The site on this U-box domain-containing protein from Emiliania huxleyi poses a mixed chemical problem. It offers a small hydrophobic patch beside loops rich in arginine, so a binder has to cover nonpolar surface while accommodating positive charges and exposed backbone groups. The binder here is an antibody Fv, numbered sequentially along each chain. Every structure and outcome below comes from prediction, with no affinity measured.

Target: ERPTEHICPISLQRMIEPVIAADGRTYERTAIQEWFFRGRLDSPCTREQMPHRELVPNHALRVLIRDWAQ

Starting Fv: VH: QVQLQESGPGLVKPSETLSLTCTVSGGSIISRFDDWGWIRQPPGKGLEWIGSIHLNHNTDYNPSLKSRVTISVDTSKNQFSLKMNSMTAADTAVYYCARVGHYSDLEDLKSYSSYLDYWGQGTLVTVSS VL: QSALTQPPSVSGAPGQRVAISCTGSSANIGADNAIHWYQQLPRTAPKLLIYGGSKRHSGVPDRFSGSQSGTSASLVITGLQPEDEADYFCQSTDGGGYILVFGTGTKVTVL

Predicted complex (target, then binder):
């Protein structure tokens, strides 16, 4: 029913604040921040090392998740 | 603080399979942020990493042991397990479970690496005919 | 899989300084790998002492310090205490950080 793209690859929960990481993939902000806090820079999805910790809001996805008829 | 405890048989016959379980407790629950590892130490000898289990149950194994080792996790029980086939006398050792910590430092340009920040007490496994 | 070489033993009197080296083998750990250190007291499990080359784990006294350069690392204990008598292991990683490799171990004896 709900698109898998609405689900955080780390937490496996519906995202409330989706953000794009340096690997080009979207995560729940608190989940990827905790990932970095634990000293990780490997991508949760690809295992490749990320060049930075900057996170960019995924505004389009946030709207799609919020507006889902579920 | 996180606590880990190994459990399983202390005696294994040659050619049989070792099966050990590590139970995680002490105010922490196995989470998808944590990675978990198994290490062994023959009596009076050094440490040898056996393998680790990661997010989405990805595993990495010591290449020298990979053909006979399987690590798995049961999050509903806060446990992860080691299965090692074809045991021999050379596999007699104290077996430890541990939590895998992670390190990276973009400012120092050090590569991503792993370490073991909390260890179980260890359990001696003897392989004897 | 023992790719890291350590001296088998070092010794010192209480209050003295001892240093433990950790060097890569011909298979080498690669440049810029962080080295981690463990203390193993007699008949106990190892415990993390130093991670990331030089960072002390929670509760570790500041008389323990680590440093590294290239493929070599050093653990220094100043003000040596009788309770520091233990085995010490360095550890690096391979395979993108997922394969762990331990050093050969060093026994520290307090005279």
């Amino acid at each position: 029913e709900r698109p898998t793209e609405h689900i955080c690859p780390i937490s496996l929960q519906r995202m409330i604040e989706p953000v794009i990481a340096a690997d080009g993939r979207t995560y729940e902000r608190t989940a990827i921040q905790e990932w970095f806090f634990r000293g990780r820079l490997d991508s949760p999805c690809t295992r490749e090392q990320m060049p930075h910790r900057e996170l960019v809001p995924n505004h389009a996805l946030r709207v799609l998740i919020r507006d889902w008829a579920q | 603080q996180v606590q880990l405890q190994e459990s399983g048989p202390g005696l294994v016959k040659p050619s049989e399979t070792l099966s050990l379980t590590c139970t995680v407790s002490g105010g922490s629950i196995i989470s998808r942020f944590d990675d978990w590892g198994w290490i062994r130490q023959p009596p009076g000898k050094g440490l040898e990493w056996i393998g680790s289990i990661h997010l989405n149950h990805n595993t990495d194994y010591n290449p020298s042991l990979k053909s006979r080792v399987t690590i798995s996790v049961d999050t509903s029980k806060n446990q992860f397990s080691l299965k090692m086939n074809s045991m021999t006398a050379a596999d007699t050792a104290v077996y430890y479970c541990a939590r895998v910590g992670h390190y990276s430092d973009l400012e120092d340009l050090k590569s991503y690496s792993s370490y073991l920040d909390y260890w179980g007490q260890g359990t001696l496994v003897t392989v004897s005919s | 899989q023992s790719a890291l070489t350590q001296p088998p033993s070092v010794s010192g009197a209480p209050g003295q300084r001892v240093a433990i080296s950790c060097t890569g083998s011909s298979a080498n750990i690669g440049a810029d790998n962080a080295i981690h250190w463990y203390q193993q007291l007699p008949r106990t499990a190892p415990k993390l002492l130093i991670y990331g080359g030089s960072k002390r784990h929670s509760g570790v006294p500041d008389r323990f310090s680590g440093s590294q350069s290239g493929t070599s690392a050093s653990l220094v204990i100043t003000g040596l205490q009788p309770e520091d008598e233990a085995d010490y292991f360095c550890q690096s990683t391979d395979g993108g950080g997922y394969i762990l490799v331990f050093g050969t171990g060093t026994k520290v004896t307090v005279l």

In the starting model, heavy-chain Phe33 lies against target Ile10, Glu34, Trp35 and Arg38. Heavy-chain Asp34, Asp35 and Asp60 form salt bridges with target Arg38, Arg40 and Arg47, respectively, while CDR-H3 and CDR-L3 meet the loop that follows Arg38. Each trial is compared with the baseline, the best design up to that point.

The first trial is heavy-chain p.Phe33Tyr + p.Ser111Val, and its predicted affinity comes out about even with the baseline. Tyr33, in CDR-H1, keeps the phenylalanine's contacts, reaches target Ala31 and makes a backbone hydrogen bond to Arg40, while heavy-chain Arg32 leaves target Ile10. Position 111 in CDR-H3 has no lasting contact as either residue. The patch appears to have room for a hydroxyl, but the pair is not kept.

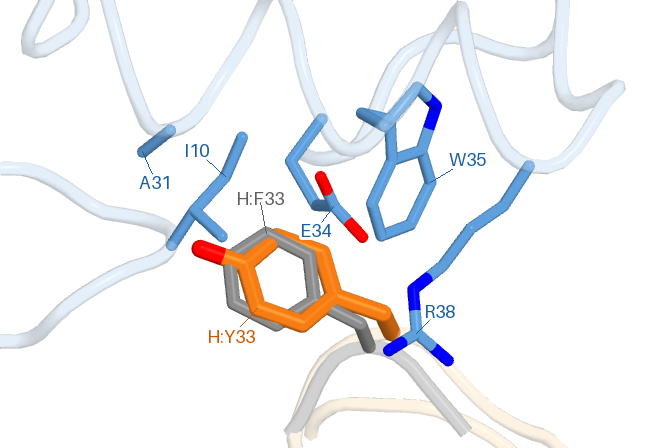
Heavy-chain p.Phe33Tyr beside target Ile10, Glu34, Trp35 and Arg38, with the old side chain gray, the new one orange and target residues blue. Dashes in these pictures mark polar contacts in a single prediction; the discussion ignores those that don't recur across predictions.

The computed affinity conferred by heavy-chain p.Phe33Leu + p.Tyr112Arg trails that of the baseline. The variant cannot be placed reliably, so only the old contacts can guide us. Tyr112, in CDR-H3, lies against target Arg40, Asp42 and Gln49. An arginine there might pair with Asp42, but it gives up the ring and brings positive charge toward Arg40. The smaller Leu33 could also contribute.

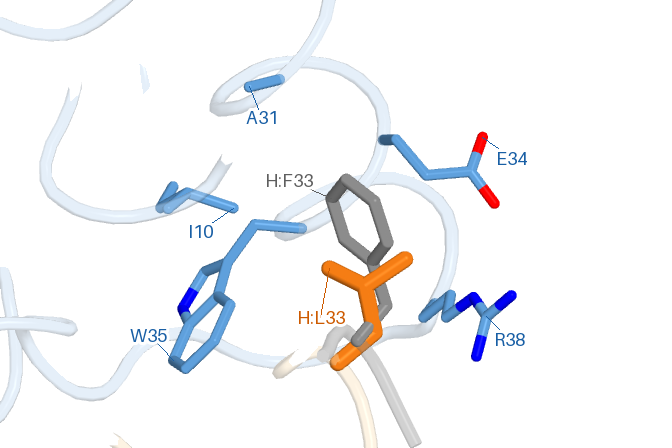
Heavy-chain p.Phe33Leu with target Ile10, Glu34, Trp35 and Arg38.

Heavy-chain p.Phe33Asp + p.Tyr112Asn falls far below the baseline in predicted binding. Again there is no dependable model of the complex. Both rings give way to short polar groups, and a carboxylate against target Ile10 and Trp35, near Glu34, would plausibly pay for shedding water even with Arg38 close by.

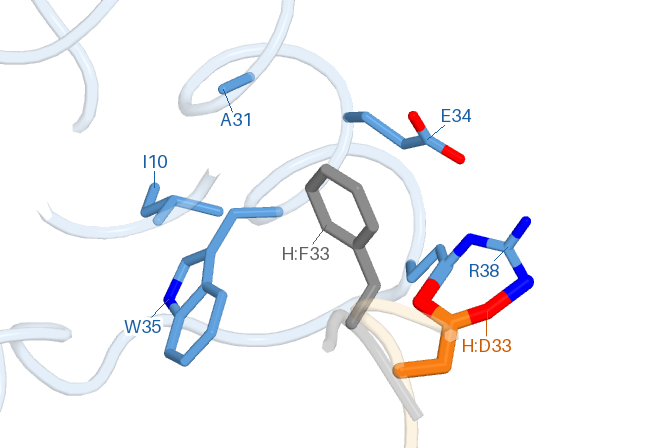
Heavy-chain p.Phe33Asp with target Ile10, Glu34, Trp35 and Arg38.

Heavy-chain p.Asp60Leu + p.His102Gln is expected to weaken the complex greatly. Leucine cannot reproduce the salt bridge from Asp60, in CDR-H2, to target Arg47. Glutamine can hydrogen-bond, but lacks the ring that His102, in CDR-H3, rests against target Arg40. With the variant's position uncertain, either loss could be responsible.

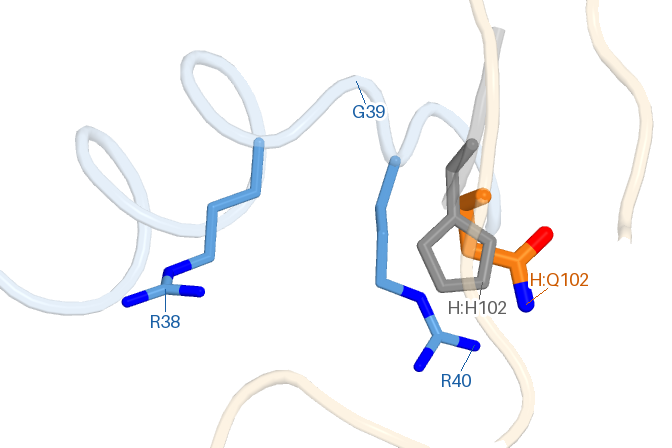
Heavy-chain p.His102Gln with target Arg38, Gly39 and Arg40.

With heavy-chain p.Leu106Glu + light-chain p.Tyr98Arg, predicted binding is better than the baseline's. The local contacts do not explain this. Glu106, in CDR-H3, only grazes target Arg53, where leucine packed. Arg98, in CDR-L3, stays against target Arg47 but loses the tyrosine's hydrogen bonds to Asp42 and the Arg47 backbone.

The gain may lie in how the Fv settles. Heavy-chain Asp35 adds a salt bridge to target Arg47, Asp60 packs against that arginine, and Asn56 hydrogen-bonds to the target Pro44 backbone, although heavy-chain Leu55 and Arg32 lose packing. Both replacements enter the baseline, with the credit undivided.

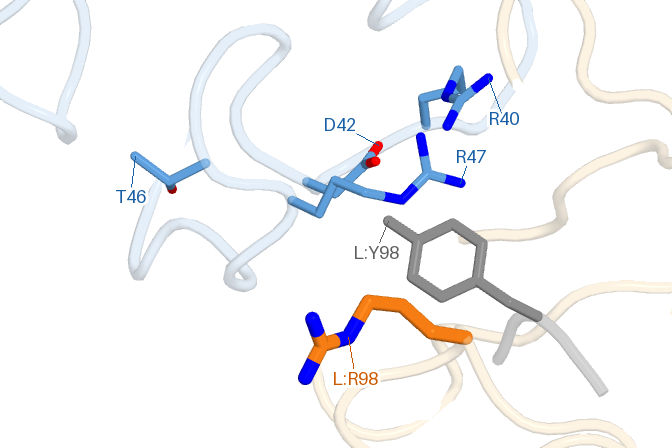
Light-chain p.Tyr98Arg with target Arg40, Asp42, Thr46 and Arg47.

The modelled affinity of heavy-chain p.Asn58Gln + p.Asp60Glu comes out behind the new baseline. Each replacement lengthens a CDR-H2 side chain by a methylene. Gln58 retains the asparagine's hydrogen bond to the target Cys45 backbone and adds one to Arg47, but Glu60 loses the salt bridge and hardly reaches that arginine. Conserving charge, it seems, does not conserve the geometry of an ion pair.

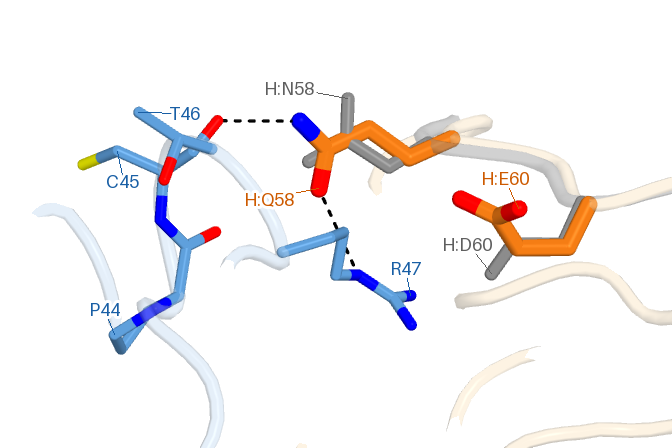
Heavy-chain p.Asn58Gln + p.Asp60Glu with target Pro44, Cys45, Thr46 and Arg47.

For heavy-chain p.His102Arg + p.Leu109Tyr, computed affinity trails the baseline by a wide margin. No trustworthy arrangement emerges. In the baseline, His102 packs against target Arg40, while Leu109, also in CDR-H3, covers target Leu41 and hydrogen-bonds to Gln49 through its backbone. Arginine would set like charges together, and tyrosine may crowd the leucine contact.

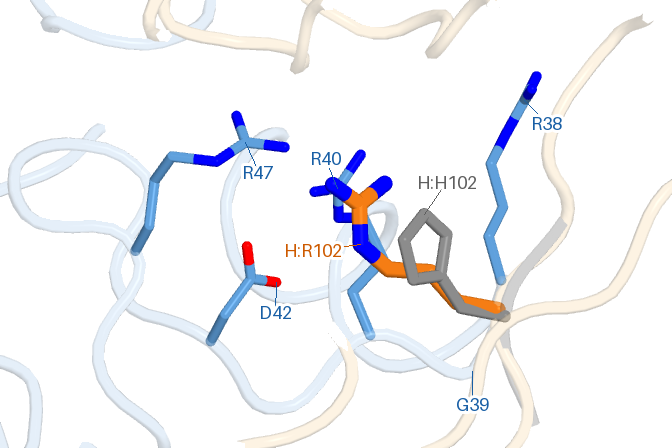
Heavy-chain p.His102Arg, laid onto the earlier design's pose, with target Arg38, Arg40, Asp42 and Arg47.

Prediction places heavy-chain p.Phe33Tyr + p.Tyr103Trp roughly level with the baseline. Tyr33 reproduces the contacts of Phe33, including the backbone bond to target Arg40 that this baseline already has. Position 103, in CDR-H3, only brushes target Gly39 with either ring, so the larger indole finds nothing more to cover. Heavy-chain Arg32 regains target Ile10, but the baseline stands.

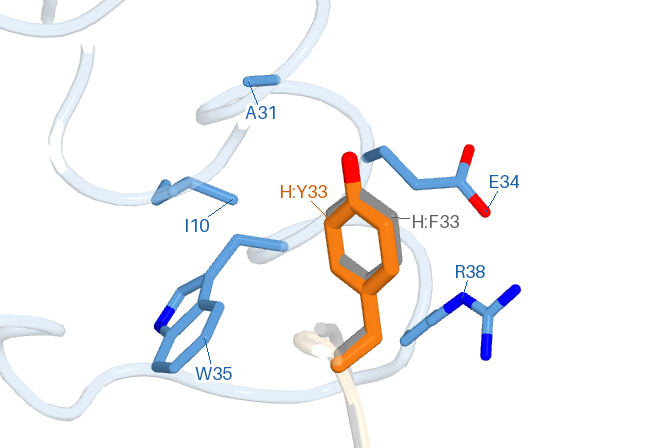
Heavy-chain p.Phe33Tyr with target Ile10, Glu34, Trp35 and Arg38.

Heavy-chain p.Phe33Leu + p.Ser104Thr is expected to leave the strength of the complex essentially unchanged. Leu33 holds only target Trp35 and Arg38. Thr104, in CDR-H3, preserves the serine's hydrogen bonds with the target Gly39 backbone but drops the one to Arg53. New bonds from heavy-chain Arg32 and His54 may offset these losses and those at heavy-chain Asp35, Asn56 and Asp60. Leucine can apparently serve at 33, which turns suspicion toward Arg112 in the second trial.

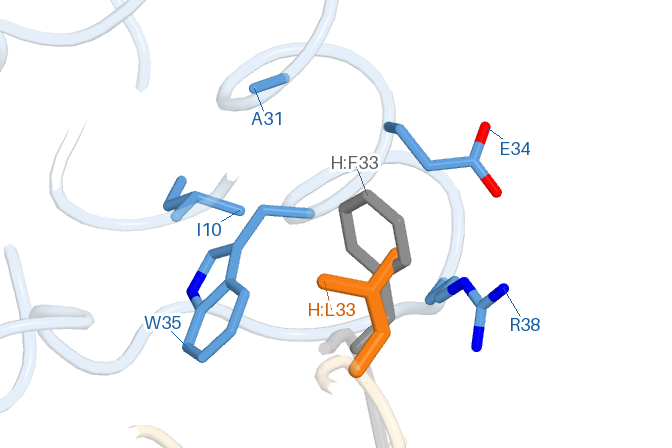
Heavy-chain p.Phe33Leu with target Ile10, Glu34, Trp35 and Arg38.

After heavy-chain p.Asn58Met + p.His102Thr, predicted binding is far worse than the baseline's. The model settles on no reliable placement. Methionine lacks the amide with which Asn58 can bond to the target Cys45 backbone, and threonine is probably too short to cover target Arg40 as histidine does.

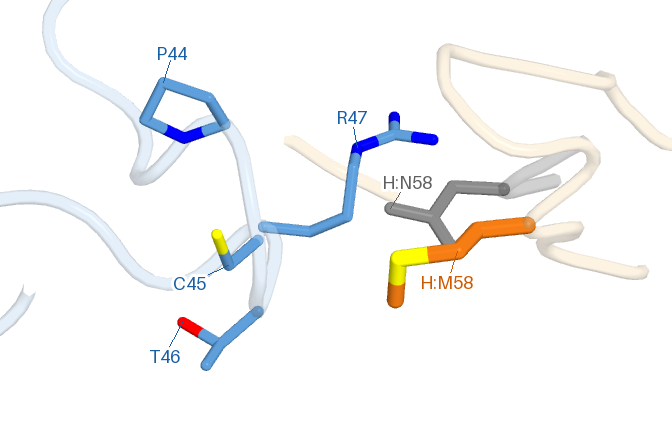
Heavy-chain p.Asn58Met with target Pro44, Cys45, Thr46 and Arg47.

Heavy-chain p.Asn58Ala + p.His102Glu comes out far behind the baseline in computed affinity. Its contacts are likewise unresolved. Alanine strips away the side chain that meets target Cys45 and Arg47. Glutamate looks a natural partner for target Arg40, yet heavy-chain Asp35 already pairs with that arginine. The histidine's shape may matter more than added charge, though it is never replaced alone.

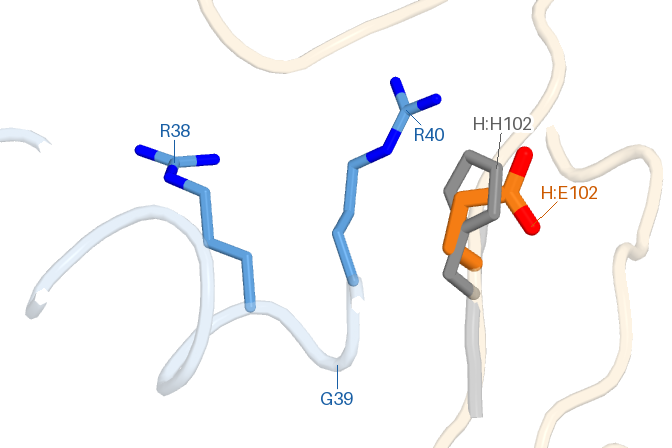
Heavy-chain p.His102Glu with target Arg38, Gly39 and Arg40.

The affinity predicted for heavy-chain p.Phe33Leu + p.Tyr103Thr lags far behind the baseline's. The contact changes seem too modest for this: Leu33 loses target Ile10, heavy-chain Asp60 loses its packing on target Arg47, and Thr103 skims Gly39 just as tyrosine did. Since Leu33 is tolerated alongside Thr104, and tryptophan is tolerated at 103, I suspect that a ring at 103 supports the conformation of CDR-H3.

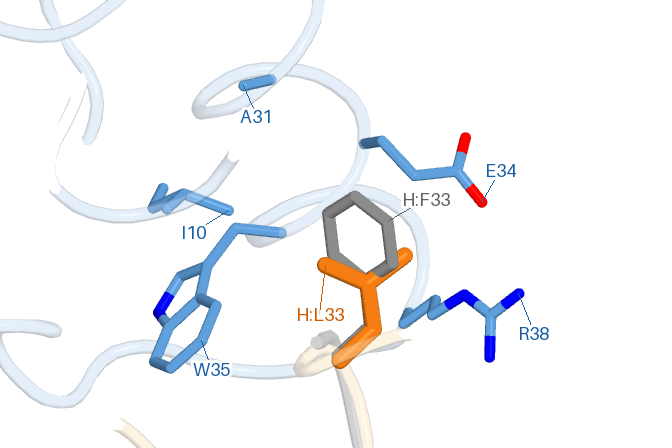
Heavy-chain p.Phe33Leu with target Ile10, Glu34, Trp35 and Arg38.

The calculation puts heavy-chain p.Glu106Trp + light-chain p.Gly96Gln about level with the baseline. Trp106 spreads over target Phe36, Leu41 and Arg53, far more than glutamate touched, but heavy-chain Ser104 and Asp105 lose their hydrogen bonds to Arg53. New packing may simply be traded for polar contacts. Position 96, in CDR-L3, remains at the fringe of target Gln49. Neither replacement is kept.

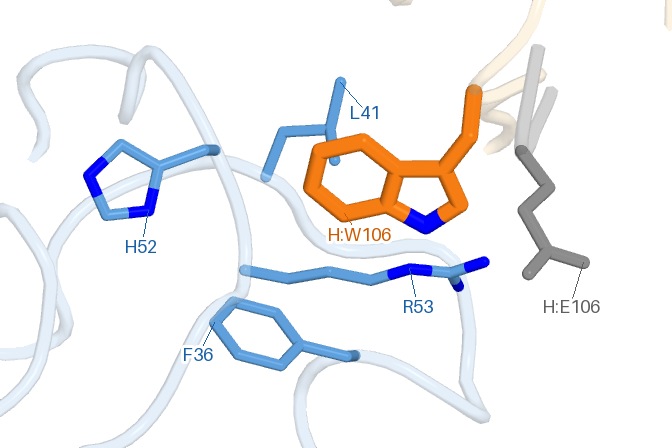
Heavy-chain p.Glu106Trp with target Phe36, Leu41, His52 and Arg53.

Heavy-chain p.Asn58Arg + p.Asp60Glu is expected to weaken the complex severely. Arg58 still bonds to the target Cys45 backbone and packs on Cys45 and Arg47, while Glu60 again fails to make the salt bridge. The drop is larger than with Gln58 + Glu60, plausibly because a positive side chain now adjoins an arginine that has lost an acidic partner.

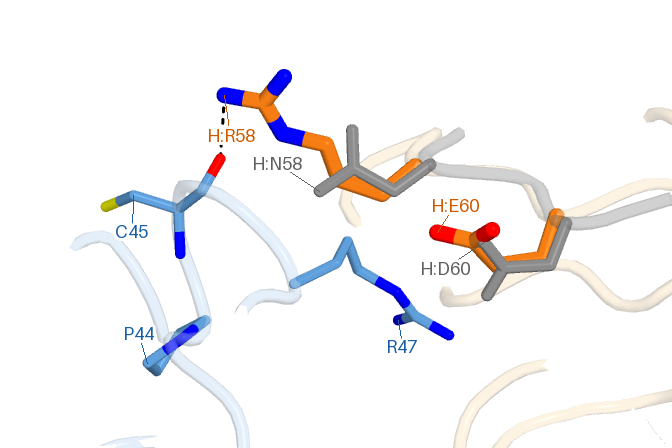
Heavy-chain p.Asn58Arg + p.Asp60Glu with target Pro44, Cys45 and Arg47.

Modelled binding after heavy-chain p.Asn58Asp + p.Ser104Asp is much worse than the baseline's. Asp104 does gain a salt bridge to target Arg53, but the hydrogen bonds to the Gly39 backbone disappear, as does the bond from position 58 to target Cys45. Heavy-chain Asp35 also loses its bridge to target Arg47. A carboxylate cannot donate to a backbone carbonyl as an amide or hydroxyl can, which may be why extra acid serves poorly even on this basic surface.

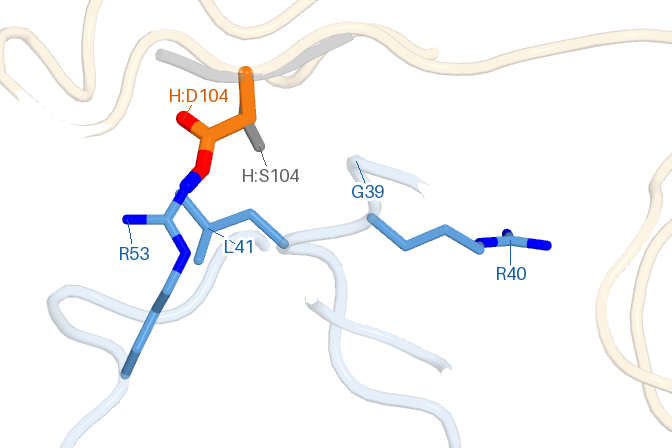
Heavy-chain p.Ser104Asp with target Gly39, Arg40, Leu41 and Arg53.

The predicted affinity of heavy-chain p.Phe33Tyr + light-chain p.Gly95Arg comes out ahead of the baseline. Tyr33 keeps the same partners as phenylalanine, and Arg95, in CDR-L3, makes only glancing contact with target Gln49. Elsewhere, heavy-chain Tyr112 gains a hydrogen bond to the target Leu41 backbone and Arg32 packs on target Ile10, although light-chain Arg98 now has its charge close to target Arg47. Tyr33 brought no gain in earlier pairings, which hints at an indirect effect of Arg95 without isolating it. Both are carried forward.

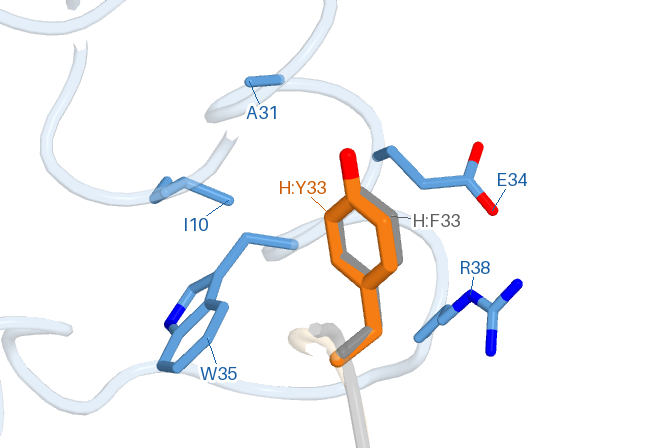
Heavy-chain p.Phe33Tyr with target Ile10, Glu34, Trp35 and Arg38.

That variant is the best of the run, with a confidently modelled interface and predicted binding far better than at the start. It carries heavy-chain p.Phe33Tyr + p.Leu106Glu and light-chain p.Gly95Arg + p.Tyr98Arg.

Final Fv: VH: QVQLQESGPGLVKPSETLSLTCTVSGGSIISRYDDWGWIRQPPGKGLEWIGSIHLNHNTDYNPSLKSRVTISVDTSKNQFSLKMNSMTAADTAVYYCARVGHYSDEEDLKSYSSYLDYWGQGTLVTVSS VL: QSALTQPPSVSGAPGQRVAISCTGSSANIGADNAIHWYQQLPRTAPKLLIYGGSKRHSGVPDRFSGSQSGTSASLVITGLQPEDEADYFCQSTDRGGRILVFGTGTKVTVL

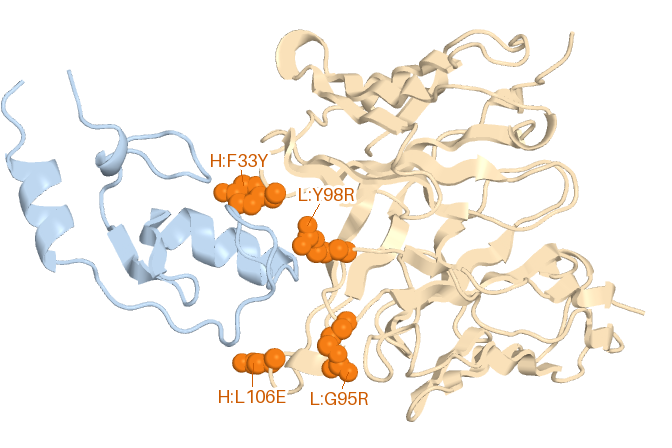
The whole final complex, with the target pale blue, the binder pale orange and side chains that differ from the start as orange spheres.

For this target, the predictions favor a hydrophobic side chain at heavy-chain 33 against target Ile10 and Trp35, with phenylalanine or tyrosine more dependable than leucine. They favor aspartates at heavy-chain 34, 35 and 60 facing target Arg38, Arg40 and Arg47, and neutral hydrogen-bonding groups, heavy-chain Asn58 and Ser104 or Thr104, facing the target backbone at Cys45 and Gly39. Heavy-chain His102, Leu109 and Tyr112 are best left against target Arg40 and Leu41, with an aromatic residue at heavy-chain 103. Heavy-chain 106 accepts varied chemistry, and arginines at light-chain 95 and 98 accompany the gains without direct contacts that explain them.

Since every trial changes a pair, these preferences remain inferences. On the heavy chain, the predictions argue against lengthening Asp60 or removing its charge, replacing His102, shrinking the ring at 103, and putting charge at 58 or 104 at the expense of bonds to the target's backbone.